User: The target is an acyltransferase from Bacteroidales.

Target sequence: MIVELKHYILGLIMKVPFHFVRNIFINPFLGHRGDNVELCKDVEIRIPGNIYIGNNTTINKDTLLDGRGGKIIIGNCVDIAQEVRIWTLQHDYNSTDYKAVGNDVKIEDYAWIASRCTILPGVRIGKGAVVATGAVVTKDVLDYTVVGGIPARKIGVRNRDLTYKLGNQRWFH

Starting minibinder: DDRRRDDGRDDRDEAMRAYFLLFVLALEALERALQQHPSSSDEDGLSDERFLSAAREAKRNAEKQFGFDPDDARRELRRRE

A model of the two together, with the target as the first chain:
């Protein structure tokens, strides 16, 4: 069907190995794209019109941005590592008709989501928060808080004086 | 045929241009298909109007980056059998 073709071509764009090609073709489809955004190879974007990305933000390879259930709103200077799963849609296990339920996900400025994390629908990741590798986040994360585990729990705090003034100094970490 | 290689850079540039052409032509084909067979707008906010607007912007950006006209490229592709 033509609707599947729209989705299919967007998927093919993200498999291109050259980031300049990916950016040129995918960026106009996003709900919003700020300056200096890096969407790495094999990022899977479902419903890109629901994906909003601020400035100086990197989203690393093999990460899923599933906007089928709501908006994914990503702030400035956000680092989303490899193989992260961000969901905005789930099903009500207790409905008789397997009803889909959608909720937005918000990831505030300077948040750092480490590799292989899962973010469930409706979660807000606070400004400067850190989600440690492999965590499953089921509840909001407070500003400048480090969480980890399954389900994620607070395991620390982060320095509030975060200033990435040269844009890319914190990206390669 | 401009088969000159030095350090693999020319091959990379050729591959990038091929990807640009491929996706410009694919988006144009999909634009025509959507104009003749409009899809329902109940596909989670990826309406035909928003898709077409974004596809045109993507094509325009690709043309600017590599200085090619997809209409000329399409005509040239047909002439080469």
């Amino acid at each position: 069907m033509i609707v599947e073709l729209k989705h299919y071509i967007l998927g093919l764009i993200m498999k291109v190995p050259f980031h300049f090609v990916r950016n040129i073709f995918i960026n106009p489809f996003l709900g919003h794209r700020g300056d200096n955004v890096e969407l790495c190879k094999d990022v899977e974007i479902r419903i890109p019109g629901n994906i909003y990305i601020g400035n100086n933000t990197t989203i690393n390879k093999d990460t899923l941005l599933d906007g089928r259930g709501g908006k994914i709103i990503i702030g400035n200077c956000v680092d989303i590592a490899q193989e992260v799963r961000i969901w905005t849609l789930q099903h009500d296990y207790n409905s008789t008709d397997y009803k889909a339920v959608g909720n937005d996900v918000k990831i505030e400025d300077y948040a750092w989501i480490a590799s292989r994390c899962t973010i469930l629908p409706g979660v807000r990741i606070g400004k400067g928060a850190v989600v440690a590798t492999g965590a499953v986040v089921t509840k909001d994360v407070l500003d400048y808080t480090v969480v980890g585990g399954i389900p994620a729990r607070k395991i620390g705090v982060r320095n509030r004086d975060l200033t990435y003034k040269l844009g890319n100094q914190r990206w390669f970490h | 045929d401009d088969r000159r290689r030095d350090d693999g850079r020319d091959d990379r540039d050729e591959a990038m241009r091929a990807y640009f052409l491929l996706f410009v032509l694919a988006l144009e084909a999909l634009e025509r298909a959507l104009q003749q067979h409009p899809s329902s707008s109940d596909e989670d906010g990826l309406s035909d109007e928003r898709f077409l607007s974004a596809a045109r912007e993507a094509k325009r950006n690709a043309e600017k980056q590599f200085g090619f006209d997809p209409d000329d490229a399409r005509r040239e592709l047909r002439r080469r059998e």

Model: All structures and binding outcomes here are computed predictions, not experimental measurements.

User: Would the binder's F20K variant outcompete the starting design?

Model: No, it is predicted to lose by a wide margin. The binder's F20, in helix 1, rests against the target's V21, I24 and F25, whereas the lysine variant has no reliable pose. Burying a charge in this greasy patch is probably too costly.

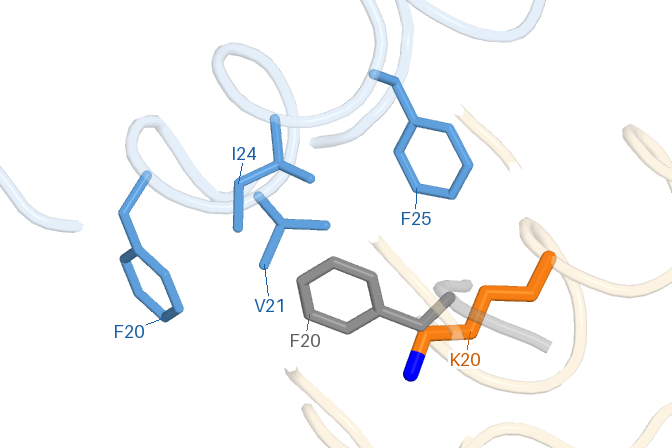
F20K beside the target's F20, V21, I24 and F25, with the old side chain gray, the new one orange and target residues blue. Each close-up shows one of several predicted models, with close polar atoms joined by dashes; some don't hold up in repeat predictions, and the text doesn't count them.

User: Is F23R with N61E better, worse or the same?

Model: Much worse, in the prediction. The binder's F23 lies among the target's I9, L12, I13, V16 and F25, and N61, in helix 2, meets target I24. No convincing complex forms after the change. Both substitutions bring charge to nonpolar surface, so either could be responsible.

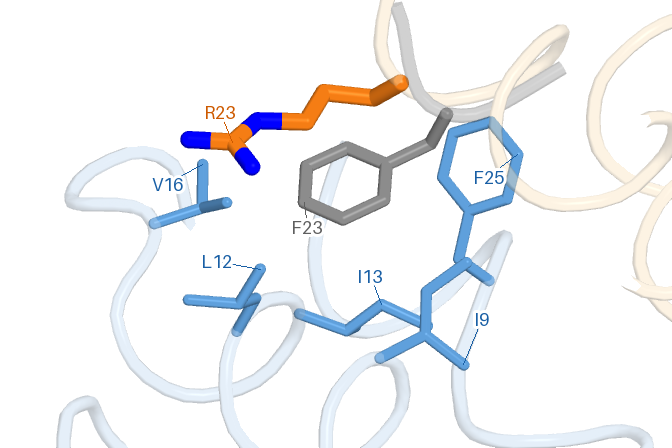
F23R, overlaid on the earlier design's pose, with the target's I9, L12, I13, V16 and F25.

User: Is the effect of A55I with N61I on affinity positive, negative or null?

Model: The computed effect is strongly negative. The binder's A55 only grazes target F29, N61 touches target I24, and the variant finds no dependable pose. Isoleucine suits greasy surfaces, but its branched shape may not fit at one or both positions.

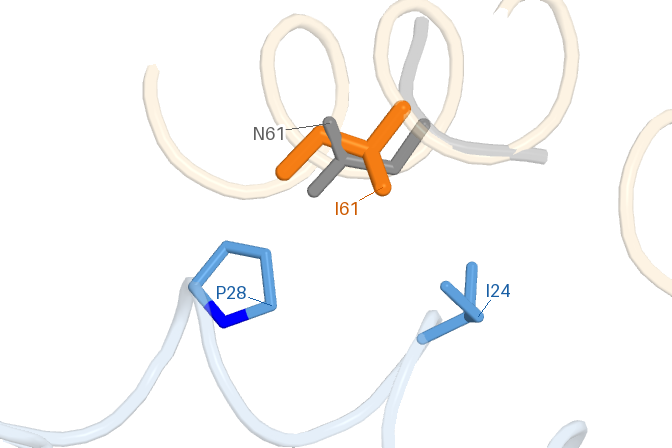
N61I, overlaid on the earlier design's pose, with the target's I24 and P28.

User: Is complex formation favored or disfavored by F20I with Q65A?

Model: Favored, according to the model. The binder's I20 keeps the target's V21 and F25 while giving up I24. Q65 had no lasting contact, but A65 and its neighbor F66 now reach the target's F20, although binder Y19 loses V21. Smaller nonpolar side chains may let the helices settle closer. The credit cannot be divided, and both substitutions carry forward.

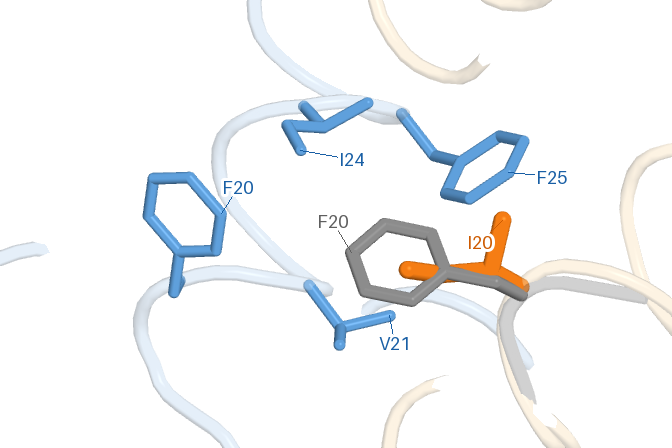
F20I with the target's F20, V21, I24 and F25.

User: Should I expect Y19E, F51Y, A54L and A65L together to leave binding intact, or change it?

Model: Expect a large change for the worse. The binder's Y19 covers the target's V16, P17 and F18, F51 meets K6, I9 and F29, A54 meets P28 and F29, and A65 meets F20. The variant cannot be placed reliably. Added polarity at 19 and 51 or crowding at 54 and 65 could explain it.

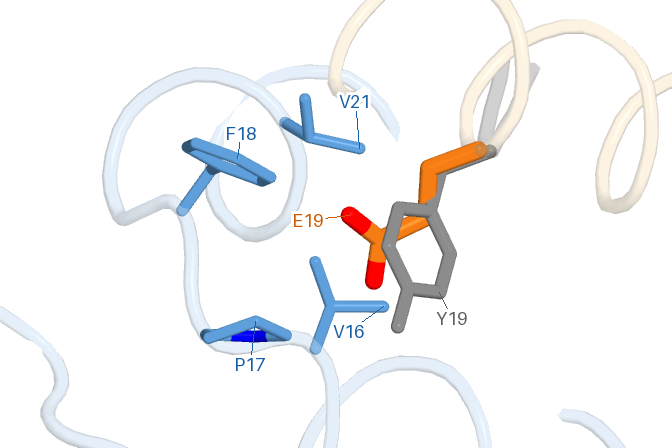
Y19E with the target's V16, P17, F18 and V21.

User: Would the F23Y variant outcompete the best design so far?

Model: No, it is predicted to fall far behind. Y23 retains the target's L12, I13, V16 and F25 and hydrogen-bonds to the L12 backbone. Target I9 loses binder residues 23, 27 and 51 and gains L30. The added hydroxyl probably fits this hydrophobic pocket poorly, despite its hydrogen bond.

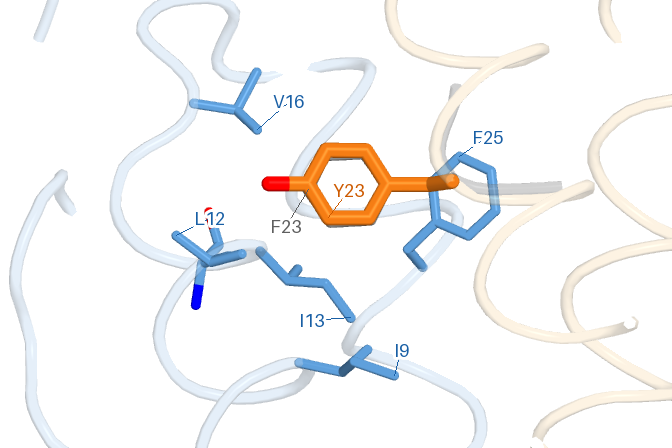
F23Y with the target's I9, L12, I13, V16 and F25.

User: Is the combination of R12S, A26V, A55Y and E57D better, worse or the same?

Model: It is predicted to be far worse. The binder's R12, A26 and A55 only brush the target's F18, I9 and F29, respectively, while E57 leans on P28. No trustworthy pose remains. Extra bulk at 26 or 55 may hold the helices off the target, but no single cause is isolated.

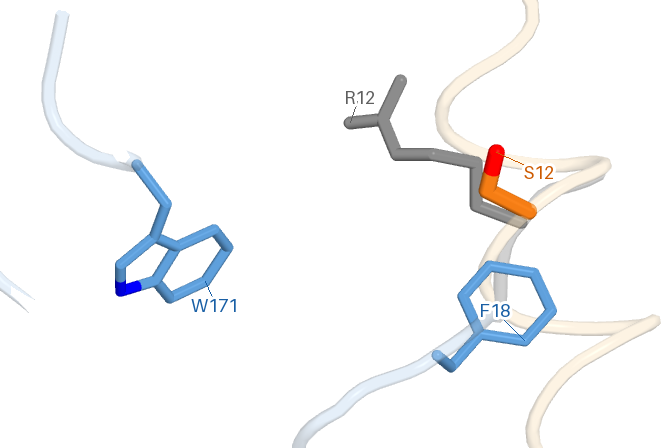
R12S with the target's F18 and W171.

User: What is the effect on affinity of R12I, L27Y, D42W and D48E?

Model: Strongly negative, as modeled. The binder's I12 reaches target F18 and W171, and W42, in the loop, gains V3 and K6. Y27 keeps leucine's contacts with target I9 and F25, adding I13, F29 and a hydrogen bond to the F25 backbone. However, E48 loses D48's salt bridge to target K6, and binder F51 loses I9. Those losses, or crowding by tyrosine, may outweigh the gains.

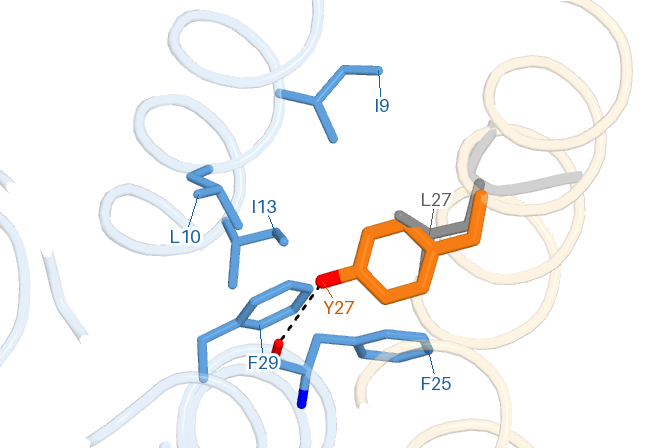
L27Y with the target's I9, L10, I13, F25 and F29.

User: Do M16F and A65Y together favor or disfavor complex formation?

Model: They are predicted to disfavor it heavily. Binder position 16 keeps the target's F18 and V21 but trades F20 for W171, and position 65 moves from target F20 to I24. Farther away, the binder's F23, L27 and F51 lose target I9, while L30 gains it. The larger rings may tilt the binder out of place.

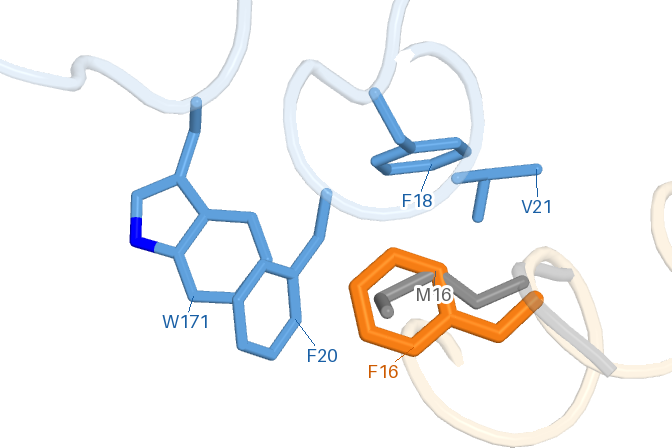
M16F with the target's F18, F20, V21 and W171.

User: Should I expect L30A, G45L, E57Q and A62H to leave binding intact?

Model: No, expect it to become much weaker. The binder's L30 sits against the target's L5 and K6, and E57 against P28, while G45 skims I47 and A62 skims I24 and F25. The variant has no credible pose, leaving the cause unclear. One possibility is that the loop needs glycine's flexibility at 45.

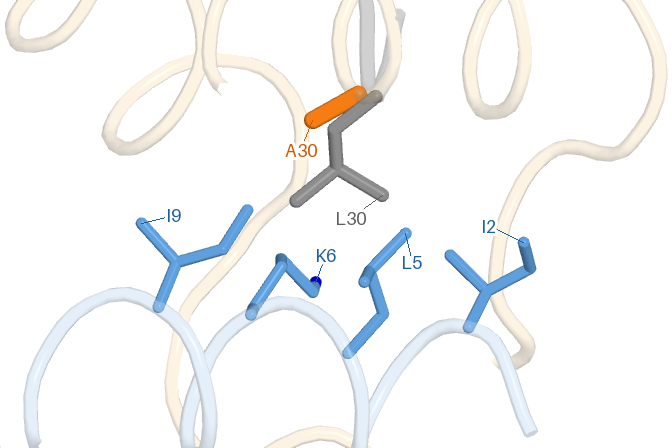
L30A with the target's I2, L5, K6 and I9.

User: Would a variant with M16I, D42G, D44S and A54S outcompete the best design so far?

Model: Plausibly not; the predictions are about evenly matched. The binder's I16 keeps target F18 and F20 but loses V21, S44 loses I47, and position 42 still has no lasting contact. S54 keeps target P28 and F29 and hydrogen-bonds to the P28 backbone, while binder A58 gains P28. Gains and losses may cancel, and these substitutions are not kept.

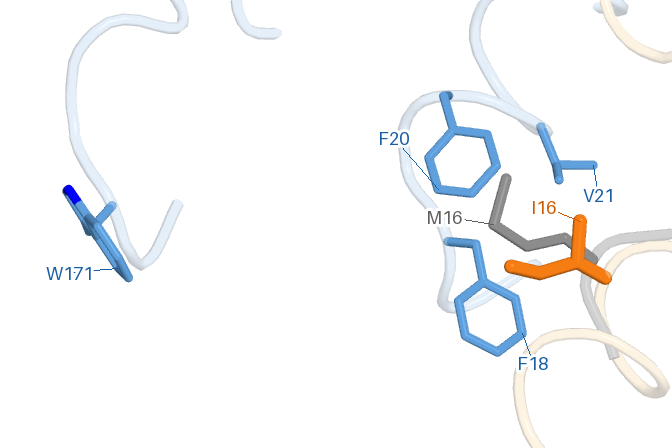
M16I with the target's F18, F20, V21 and W171.

User: Is F23I better, worse or the same?

Model: Better, by the prediction, so it carries forward. I23 holds the target's L12, I13, V16 and F25. Binder positions 23 and 51 lose target I9, but L30 gains it, and A58 and A65 gain P28 and I24. Tyrosine also lost I9, so that alone cannot explain the ranking. A compact, wholly nonpolar side chain seems to fit best.

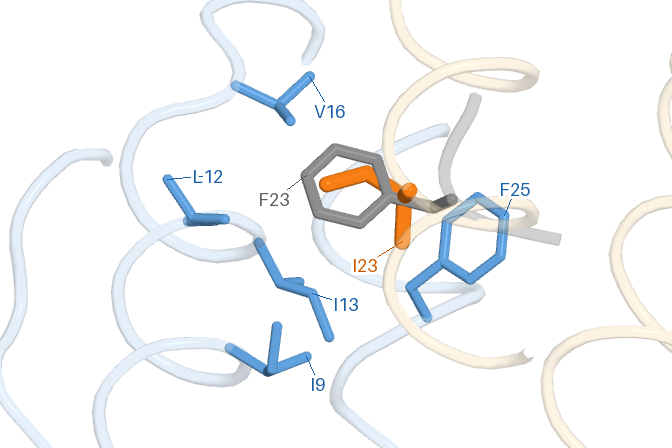
F23I with the target's I9, L12, I13, V16 and F25.

User: Is the effect of Y19L with A54I on affinity positive, negative or null?

Model: Negative, with a large predicted drop. The binder's L19 keeps target F18 but loses V16 and P17, while I54 meets P28 and F29 just as alanine did. Binder I23 also slips off L12 and V16, and L46 stops resting on K6. Losing the broad ring or overfilling position 54 could loosen the interface.

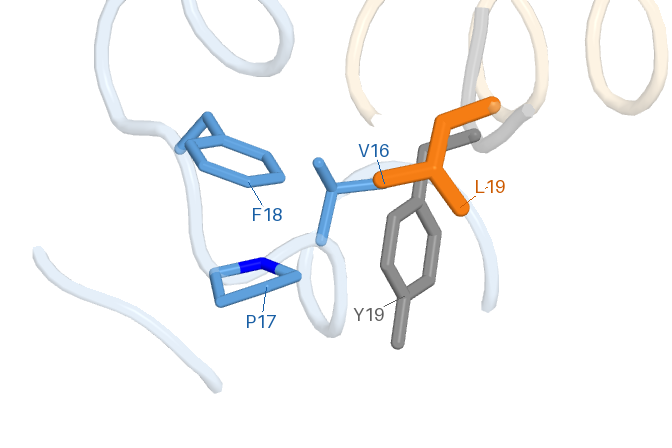
Y19L with the target's V16, P17 and F18.

User: Is complex formation favored by I20Y, L30M, A55L and A58V?

Model: No, the model strongly disfavors it. The binder's Y20 loses target V21 and F25, and M30 keeps L5 and K6 but loses I9. L55 settles against target I9 and F29, V58 adds F29, and D44 forms a salt bridge to K6. Binder Y19 shifts from P17 toward V21 and F25, while R12 loses F18 and I23 loses L12. Together, the larger side chains seem to displace helix 1.

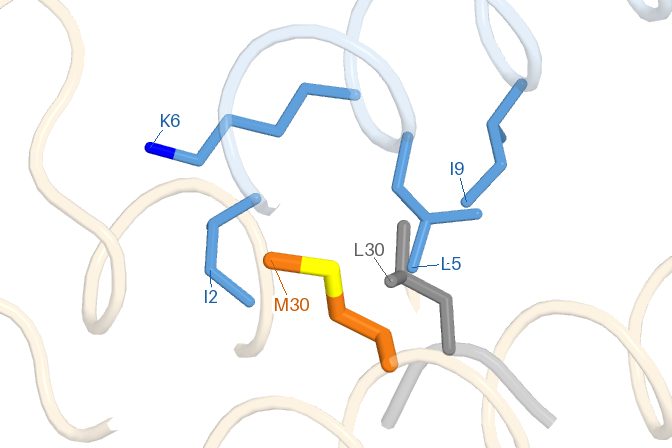
L30M with the target's I2, L5, K6 and I9.

User: Should I expect R12E to leave binding intact, or change it?

Model: Expect it to stay about intact. In the best design so far, R12 lies against the target's F18 and W171, whereas E12 only grazes F18. Tolerating a charge reversal suggests that this edge position contributes little. R12 stays.

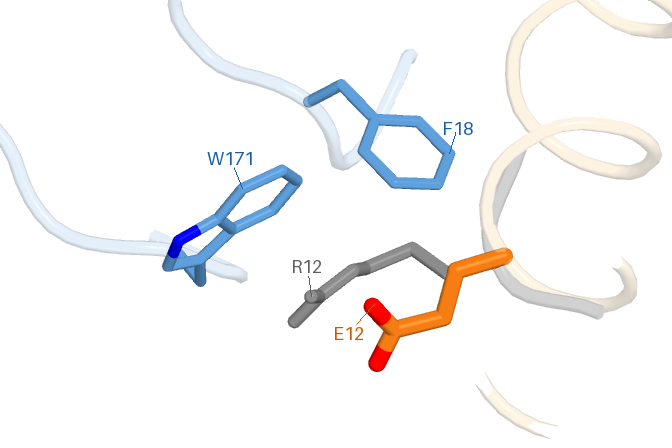
R12E with the target's F18 and W171.

User: Would I23A with L30F outcompete the best design so far?

Model: No, it would plausibly lose. The binder's A23 keeps target F25 but no longer reaches L12, I13 or V16, while F30 meets L5, K6 and I9 as leucine did. Binder S39 and F51 gain target I2 and I9. An underfilled pocket at 23 is the likelier cause, though this step does not isolate it.

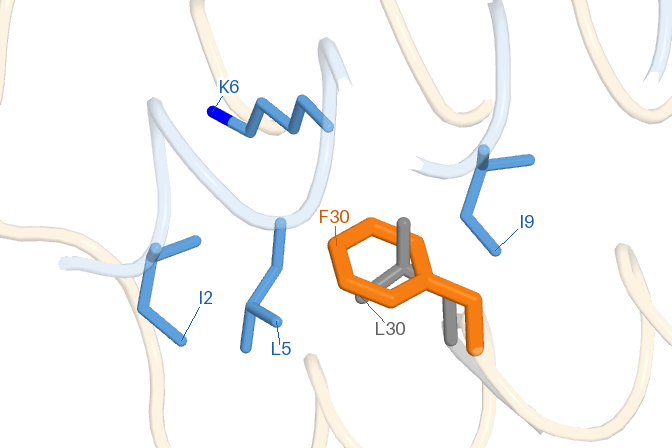
L30F with the target's I2, L5, K6 and I9.

User: Is the combination of I20A, L30A, R50Y and A62H better, worse or the same?

Model: It is predicted to be better, and all four carry forward. The binder's R50 hardly reached target G49, but Y50 rests on F29 and G49 and hydrogen-bonds to the F29 backbone. A20 keeps target V21 and F25, A30 keeps L5 and I9 but loses K6, and H62 stays on F25.

Elsewhere, binder F51 regains target I9 and N61 hydrogen-bonds to the I24 backbone, while A58, A65 and F66 lose P28, I24 and V21, respectively. Y50 is a plausible but unproven source of the gain. L30A and A62H also appeared in a losing step, so their companions evidently matter.

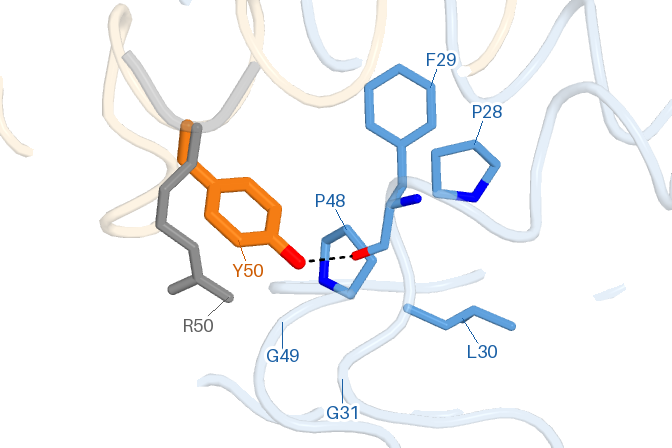
R50Y with the target's P28, F29, L30, G31, P48 and G49.

User: Which design is best overall?

Model: The one from that step, which carries F20A, F23I, L30A, R50Y, A62H and Q65A. It is predicted to bind far better than the start, with a confidently modeled interface.

Final sequence: DDRRRDDGRDDRDEAMRAYALLIVLALEAAERALQQHPSSSDEDGLSDEYFLSAAREAKRNHEKAFGFDPDDARRELRRRE

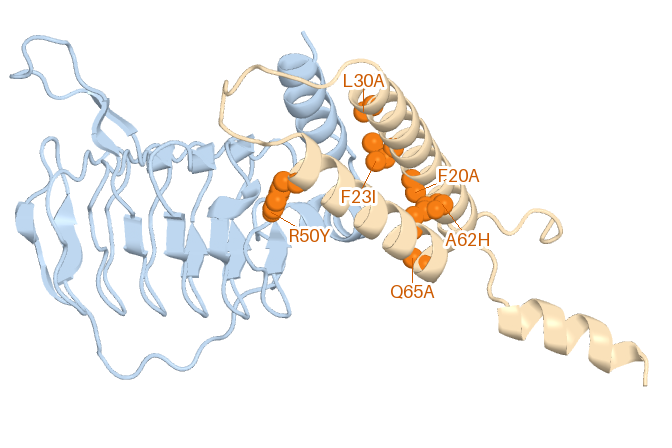
The final complex, with the target pale blue, the binder pale orange and side chains that differ from the start as orange spheres.

User: What does this target want from a binder?

Model: The predictions favor a snug, mostly nonpolar face across both helices. The clearest preference is isoleucine at binder position 23, against the target's L12, I13, V16 and F25. The best design also has a small nonpolar residue at 20, L27 on target I9 and F25, and aromatic rings at 19, 50 and 51, covering target V16 to F18, F29 and I9. Its polar anchors are D48 and the L46 backbone at target K6, with Y50 and N61 bonding to the target's backbone.

The predictions argue against lysine at binder position 20 and tyrosine at 23. Less certainly, since these changes came in groups, they disfavor arginine or alanine at 23, replacing Y19, and bulky residues at 54, 55 and 65. Extra contacts or hydrogen bonds alone do not ensure better predicted binding, and close fit appears to matter more.